Interviewer: How does a nanobody grip a largely helical surface where acidic and basic side chains crowd around small hydrophobic patches? That is the problem posed by this endonuclease domain-containing protein from Qipengyuania.

The target sequence is: MITGPRDTVKRARQLRSEMSVPERILWRHLRGRPRGLKFRRQHPAGAYIIDFYCARLRLAIEVDGWAHDSAETIKRDQAKSAFLRSQGIATTRIPAAAVMDDIEATITRLLDICDARASDLPEQ

The starting nanobody is: EVKLVESGGGLVQPGGSLRLSCAASGSTVSFIFMGWYRQTPGKQRDLVADISSRGHTYYGDSVKGRFTISRDNTKNTVYLQMNSLKPEDTAVYYCYGLSTSLIDYWGQGTQVTVSS

Designer: Every structure and outcome here is computed, and none is measured. Numbering is sequential along each chain, with no antibody scheme. Replacements are always in the binder, and each trial is compared with the template, the best design so far.

Interviewer: In CDR3, L102 packs against the target's A90, I113 and R117. Rate L102N: helps, hurts, or neutral?

Designer: It hurts badly in the prediction, and no reliable pose emerges. A polar amide is probably a poor substitute for leucine against this greasy patch.

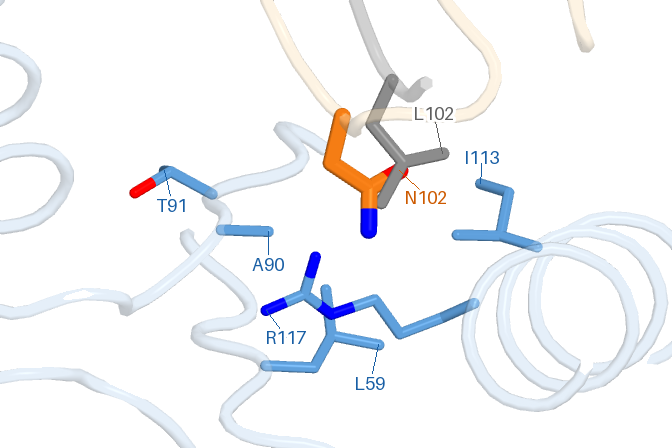
L102N near target A90, I113 and R117, with the old side chain gray, the new one orange and target residues blue. In every panel, a dashed line is a polar contact in that particular model; the text follows the consensus of the predictions, so the two can differ.

Interviewer: Evaluate the effect on affinity of L102T, at that same leucine.

Designer: Predicted affinity drops sharply, again without a dependable pose. Threonine is shorter and partly polar, so both trials suggest a need for hydrophobic reach.

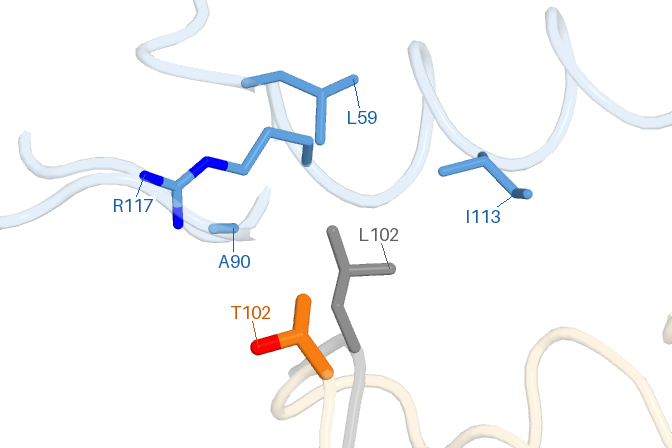
L102T laid onto the template's pose, near target A90, I113 and R117.

Interviewer: In CDR1, F33 lies against the target's R109, D112 and I113. Does F33S improve complementarity?

Designer: No, modelled binding is far worse, and the placement becomes uncertain. In this template, losing the ring may leave a gap that its neighbours cannot fill.

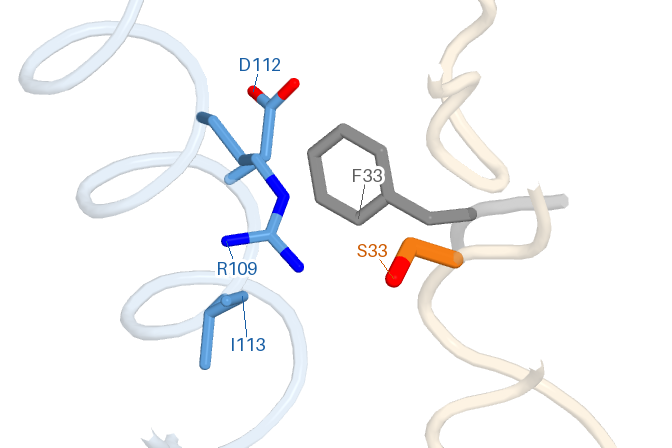
F33S beside target R109, D112 and I113.

Interviewer: In CDR2, H56 rests on the target's T108 and hydrogen-bonds to D112, while T57 grazes A105. How do you rate H56R+T57I?

Designer: It is predicted to hurt. R56 keeps T108 and forms a salt bridge with D112, while I57 makes no lasting contact. The binder's S101 gains a hydrogen bond to target D120, but its S52 and R54 lose their bonds to D112. Arginine may displace those partners, though either replacement could be responsible.

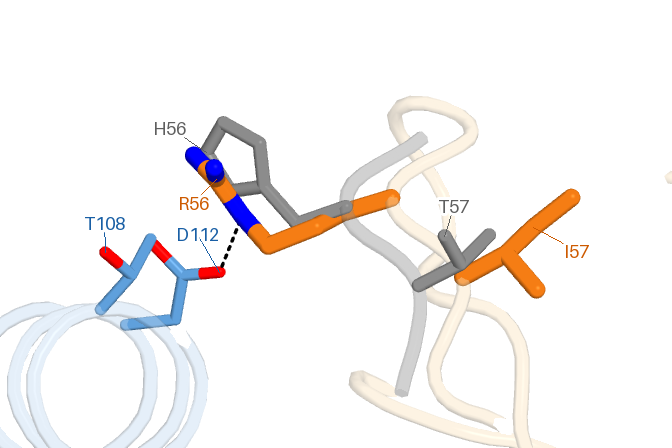
H56R+T57I with target T108 and D112.

Interviewer: I32, in CDR1, touches the target's D112 and A116. What does I32V do to affinity?

Designer: Predicted affinity increases, and this becomes the template. Valine keeps both contacts, while the binder's L102 loses target A90. The contacts don't explain the gain, though a smaller side chain may sit more easily against the helix.

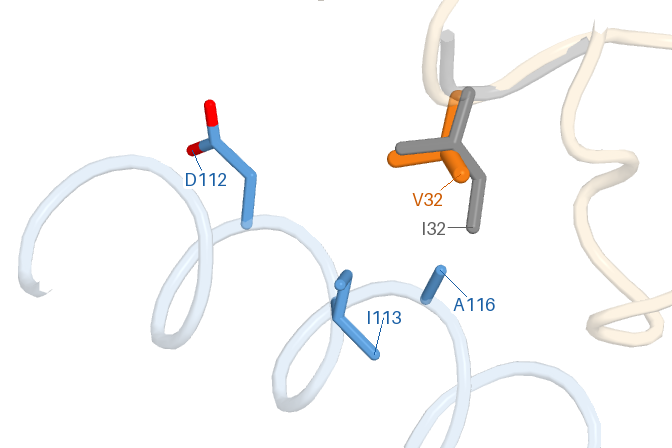
I32V with target D112, I113 and A116.

Interviewer: D50, in CDR2, packs and forms a salt bridge with target R109. T100, in CDR3, brushes A116 and D120. Does D50Q+T100Y improve the fit?

Designer: No, predicted binding worsens greatly, with no trustworthy pose. Losing the charge pair or adding a bulky ring could each explain it.

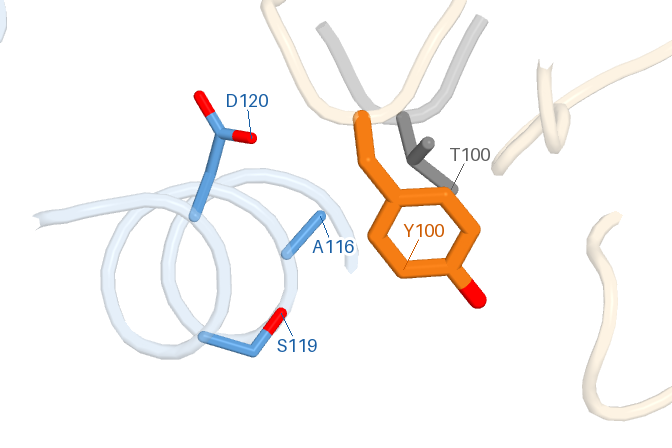
T100Y near target A116, S119 and D120.

Interviewer: T57 only skims the target's A105. Does T57S help, hurt, or do neither?

Designer: It hurts in the model. Serine has no stable target contact, though framework Q44 now touches target D69. The contacts offer no clear reason.

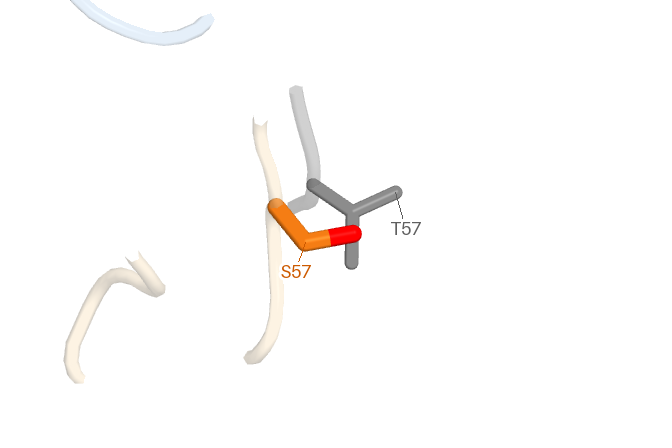
T57S, with no target residue close enough to draw.

Interviewer: In CDR2, S52 nestles against target D112 and hydrogen-bonds to it. Evaluate S52N for affinity.

Designer: Computed affinity falls steeply, and no convincing pose remains. Asparagine can also donate hydrogen bonds, so I suspect the space suits only a small side chain.

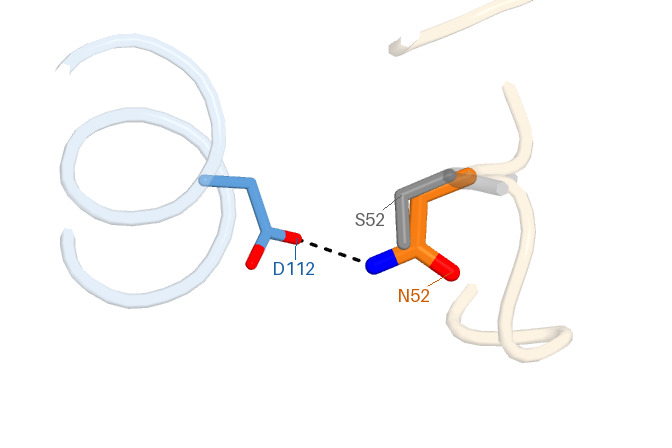
S52N beside target D112.

Interviewer: F33 still covers the target's R109, D112 and I113. Does F33Y improve complementarity?

Designer: No, predicted binding is about unchanged, so the template stays. Tyrosine packs only against R109, and framework K64 loses its salt bridge to target D102. The added hydroxyl seems to offer no net benefit.

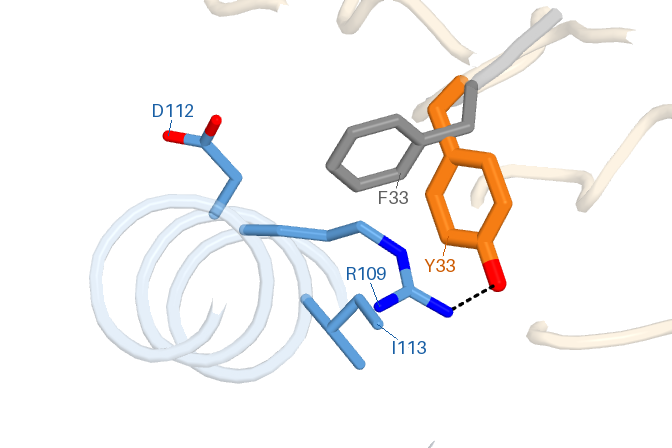
F33Y with target R109, D112 and I113.

Interviewer: Take that same phenylalanine together with CDR3's S101, which hydrogen-bonds to target D120. Rate F33E+S101E.

Designer: The pair hurts severely in the prediction, leaving the pose unresolved. The glutamates would sit near the target's D112 and D120, so repulsion is plausible at either position.

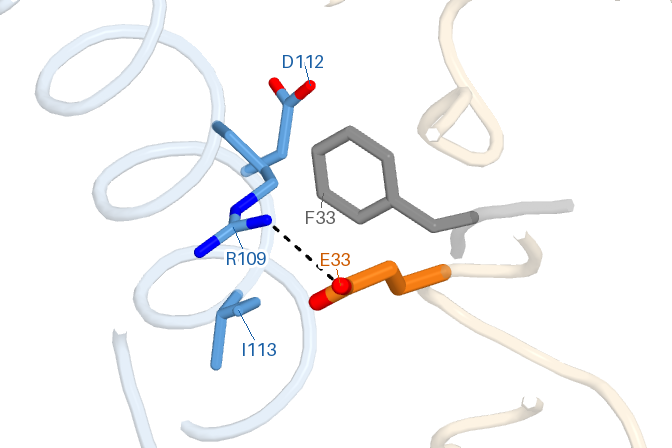
F33E near target R109, D112 and I113.

Interviewer: With V32 in the template and F33 against the target's R109, D112 and I113, how does F33S affect affinity?

Designer: Predicted affinity increases, and this is the new template. Serine scarcely reaches R109, but the binder's V32 gains target I113 and its L102 regains A90. The same replacement fares very badly beside I32, so its effect appears to depend on that neighbour. Perhaps shrinking both lets the loop settle closer.

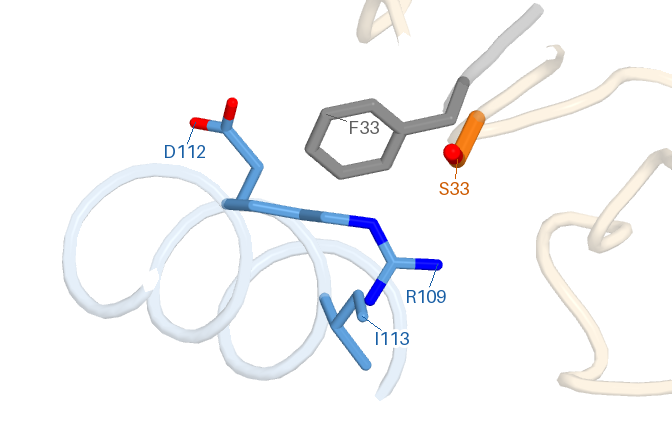
F33S with target R109, D112 and I113.

Interviewer: In CDR3, S101 hydrogen-bonds to target D120, and D104 has no persistent contact. Does S101R+D104Y improve the interface?

Designer: No, modelled binding is essentially unchanged, and neither is kept. R101 packs and forms a salt bridge with D120. Y104 hydrogen-bonds to target T92 and the R93 backbone, and the binder's Y58 gains R109. The cost of burying polar groups may offset these new bonds.

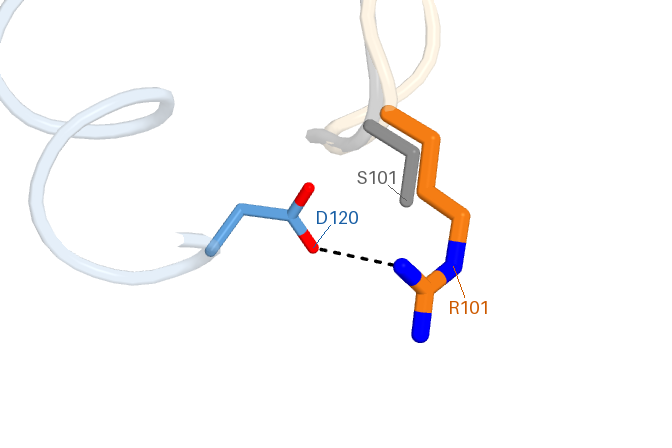
S101R beside target D120.

Interviewer: In CDR2, Y58 touches the target's A98 and D102 and hydrogen-bonds to D101. The binder's S101 still bonds to D120. Rate Y58F+S101R.

Designer: It is predicted to help, and both enter the template. F58 gives up the hydrogen bond but packs against A98, D101, D102 and A105, while R101 leans on D120. Broader ring packing may be the reason, but neither replacement is tested alone.

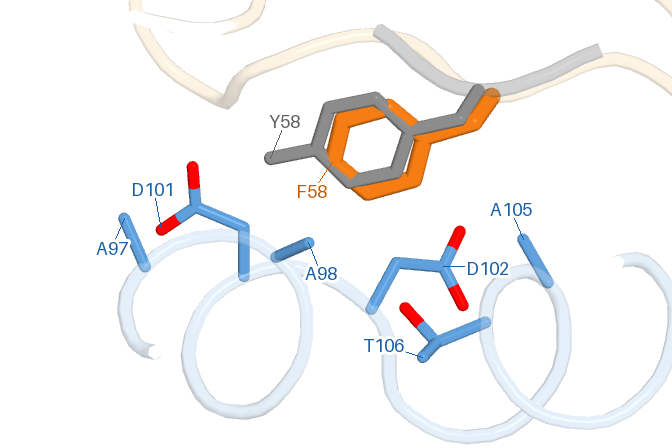
Y58F among target A98, D101, D102 and A105.

Interviewer: D50 pairs with target R109. R54, also in CDR2, forms salt bridges with D112 and D115, close to the target's positive R35. Evaluate D50Y+R54N.

Designer: Predicted affinity decreases. Y50 packs against R109 and hydrogen-bonds to the A105 backbone, while N54 hydrogen-bonds to D112. The binder's S33 gains a hydrogen bond to R109, and its R101 a salt bridge to D120. Together these apparently cannot make up for the lost charge pairs.

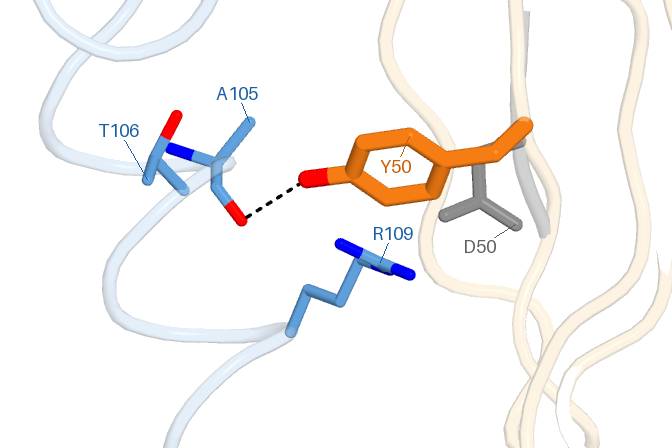
D50Y with target A105, T106 and R109.

Interviewer: S33 just reaches target R109, and T100 lightly touches A116 and D120. Does S33D+T100N improve complementarity?

Designer: No, computed binding is much worse, with no credible pose. Aspartate might pair with R109, but it would also sit near target D112. N100 could equally be at fault.

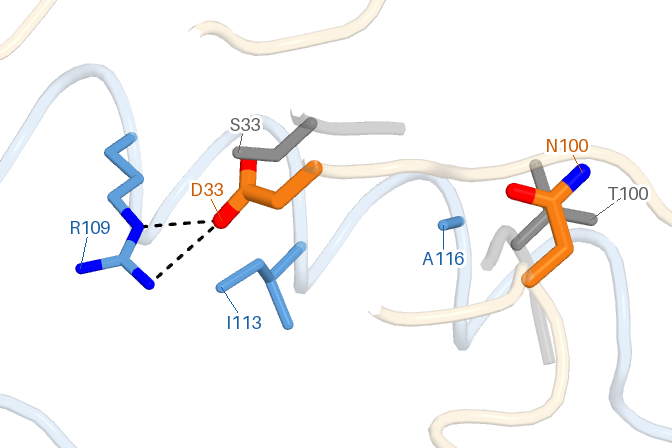
S33D+T100N near target R109, I113 and A116.

Interviewer: S52 retains its packing and hydrogen bond with target D112. Is S52E helpful, harmful, or neutral?

Designer: It is very harmful in the prediction, which finds no secure placement. Glutamate probably crowds the site, as asparagine may, while also repelling D112.

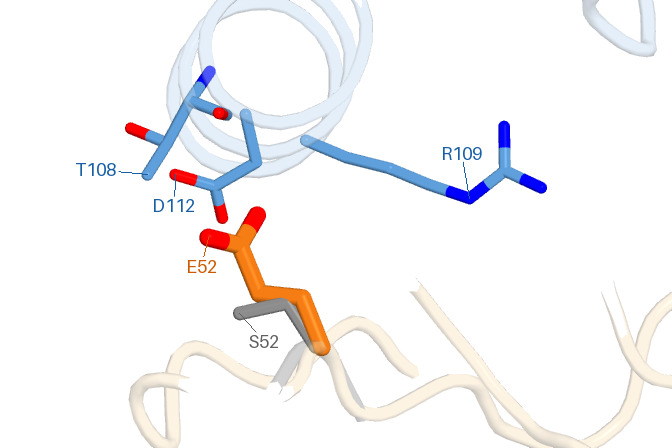
S52E laid onto the template's pose, near target T108, R109 and D112.

Interviewer: R54 bridges the target's D112 and D115, with R35 nearby. What is the effect of R54G on affinity?

Designer: Predicted affinity decreases greatly. Glycine holds no contact, although the binder's R101 gains a salt bridge to D120. Arginine's charge pairs seem to outweigh any repulsion from R35, and glycine may also loosen the loop.

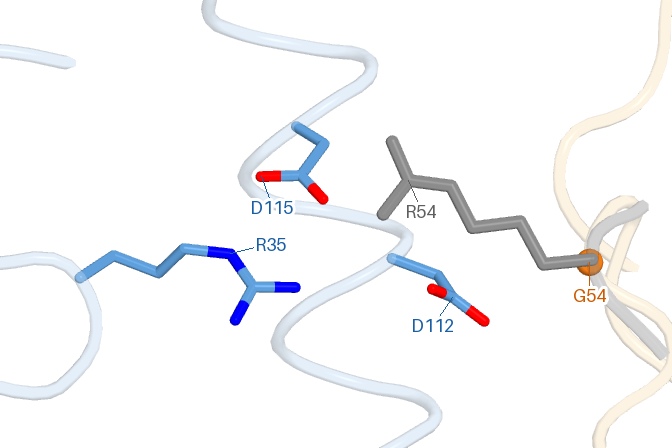
R54G with target R35, D112 and D115.

Interviewer: S52 bonds to target D112, and L98, in CDR3, packs against I113. Does S52K+L98F improve the fit?

Designer: No, modelled binding worsens drastically, and the pose is unreliable. Lysine's charge suits D112, but its length may not, consistent with the other replacements there. The larger F98 could also clash.

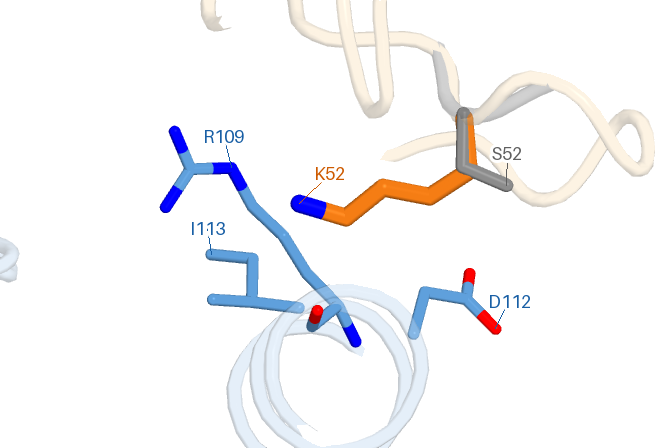
S52K laid onto the template's pose, near target R109, D112 and I113.

Interviewer: Which design comes out best overall?

Designer: The one carrying I32V+F33S+Y58F+S101R. Its predicted binding is far better than the start's, with a confidently modelled interface.

Its sequence is: EVKLVESGGGLVQPGGSLRLSCAASGSTVSFVSMGWYRQTPGKQRDLVADISSRGHTFYGDSVKGRFTISRDNTKNTVYLQMNSLKPEDTAVYYCYGLSTRLIDYWGQGTQVTVSS

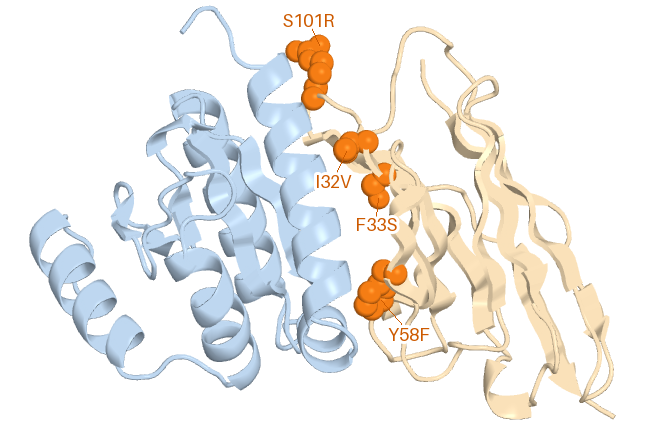
The final complex, with the target pale blue, the binder pale orange and side chains that differ from the start as orange spheres.

Interviewer: What does this target want from a binder?

Designer: The predictions favor hydrophobic side chains around target I113, supplied by the binder's V32, L98 and L102, with a small serine at 33 only alongside V32. They favor a compact set of partners for target D112: the binder's S52, H56 and R54, whose positive charge also reaches D115. An acid at binder position 50 suits target R109.

At the edges, the favored design lays F58 over target A98 and A105, and R101 against D120. Its framework contributes too, with Q44 at the target's G65 and W66, L47 at P95, D61 at D101 and K64 at D102.

The predictions argue against short polar residues at binder position 102, larger ones at 52, removing the arginine at 54 and replacing T57. Acids at 33 also look risky, though that evidence comes only from paired replacements.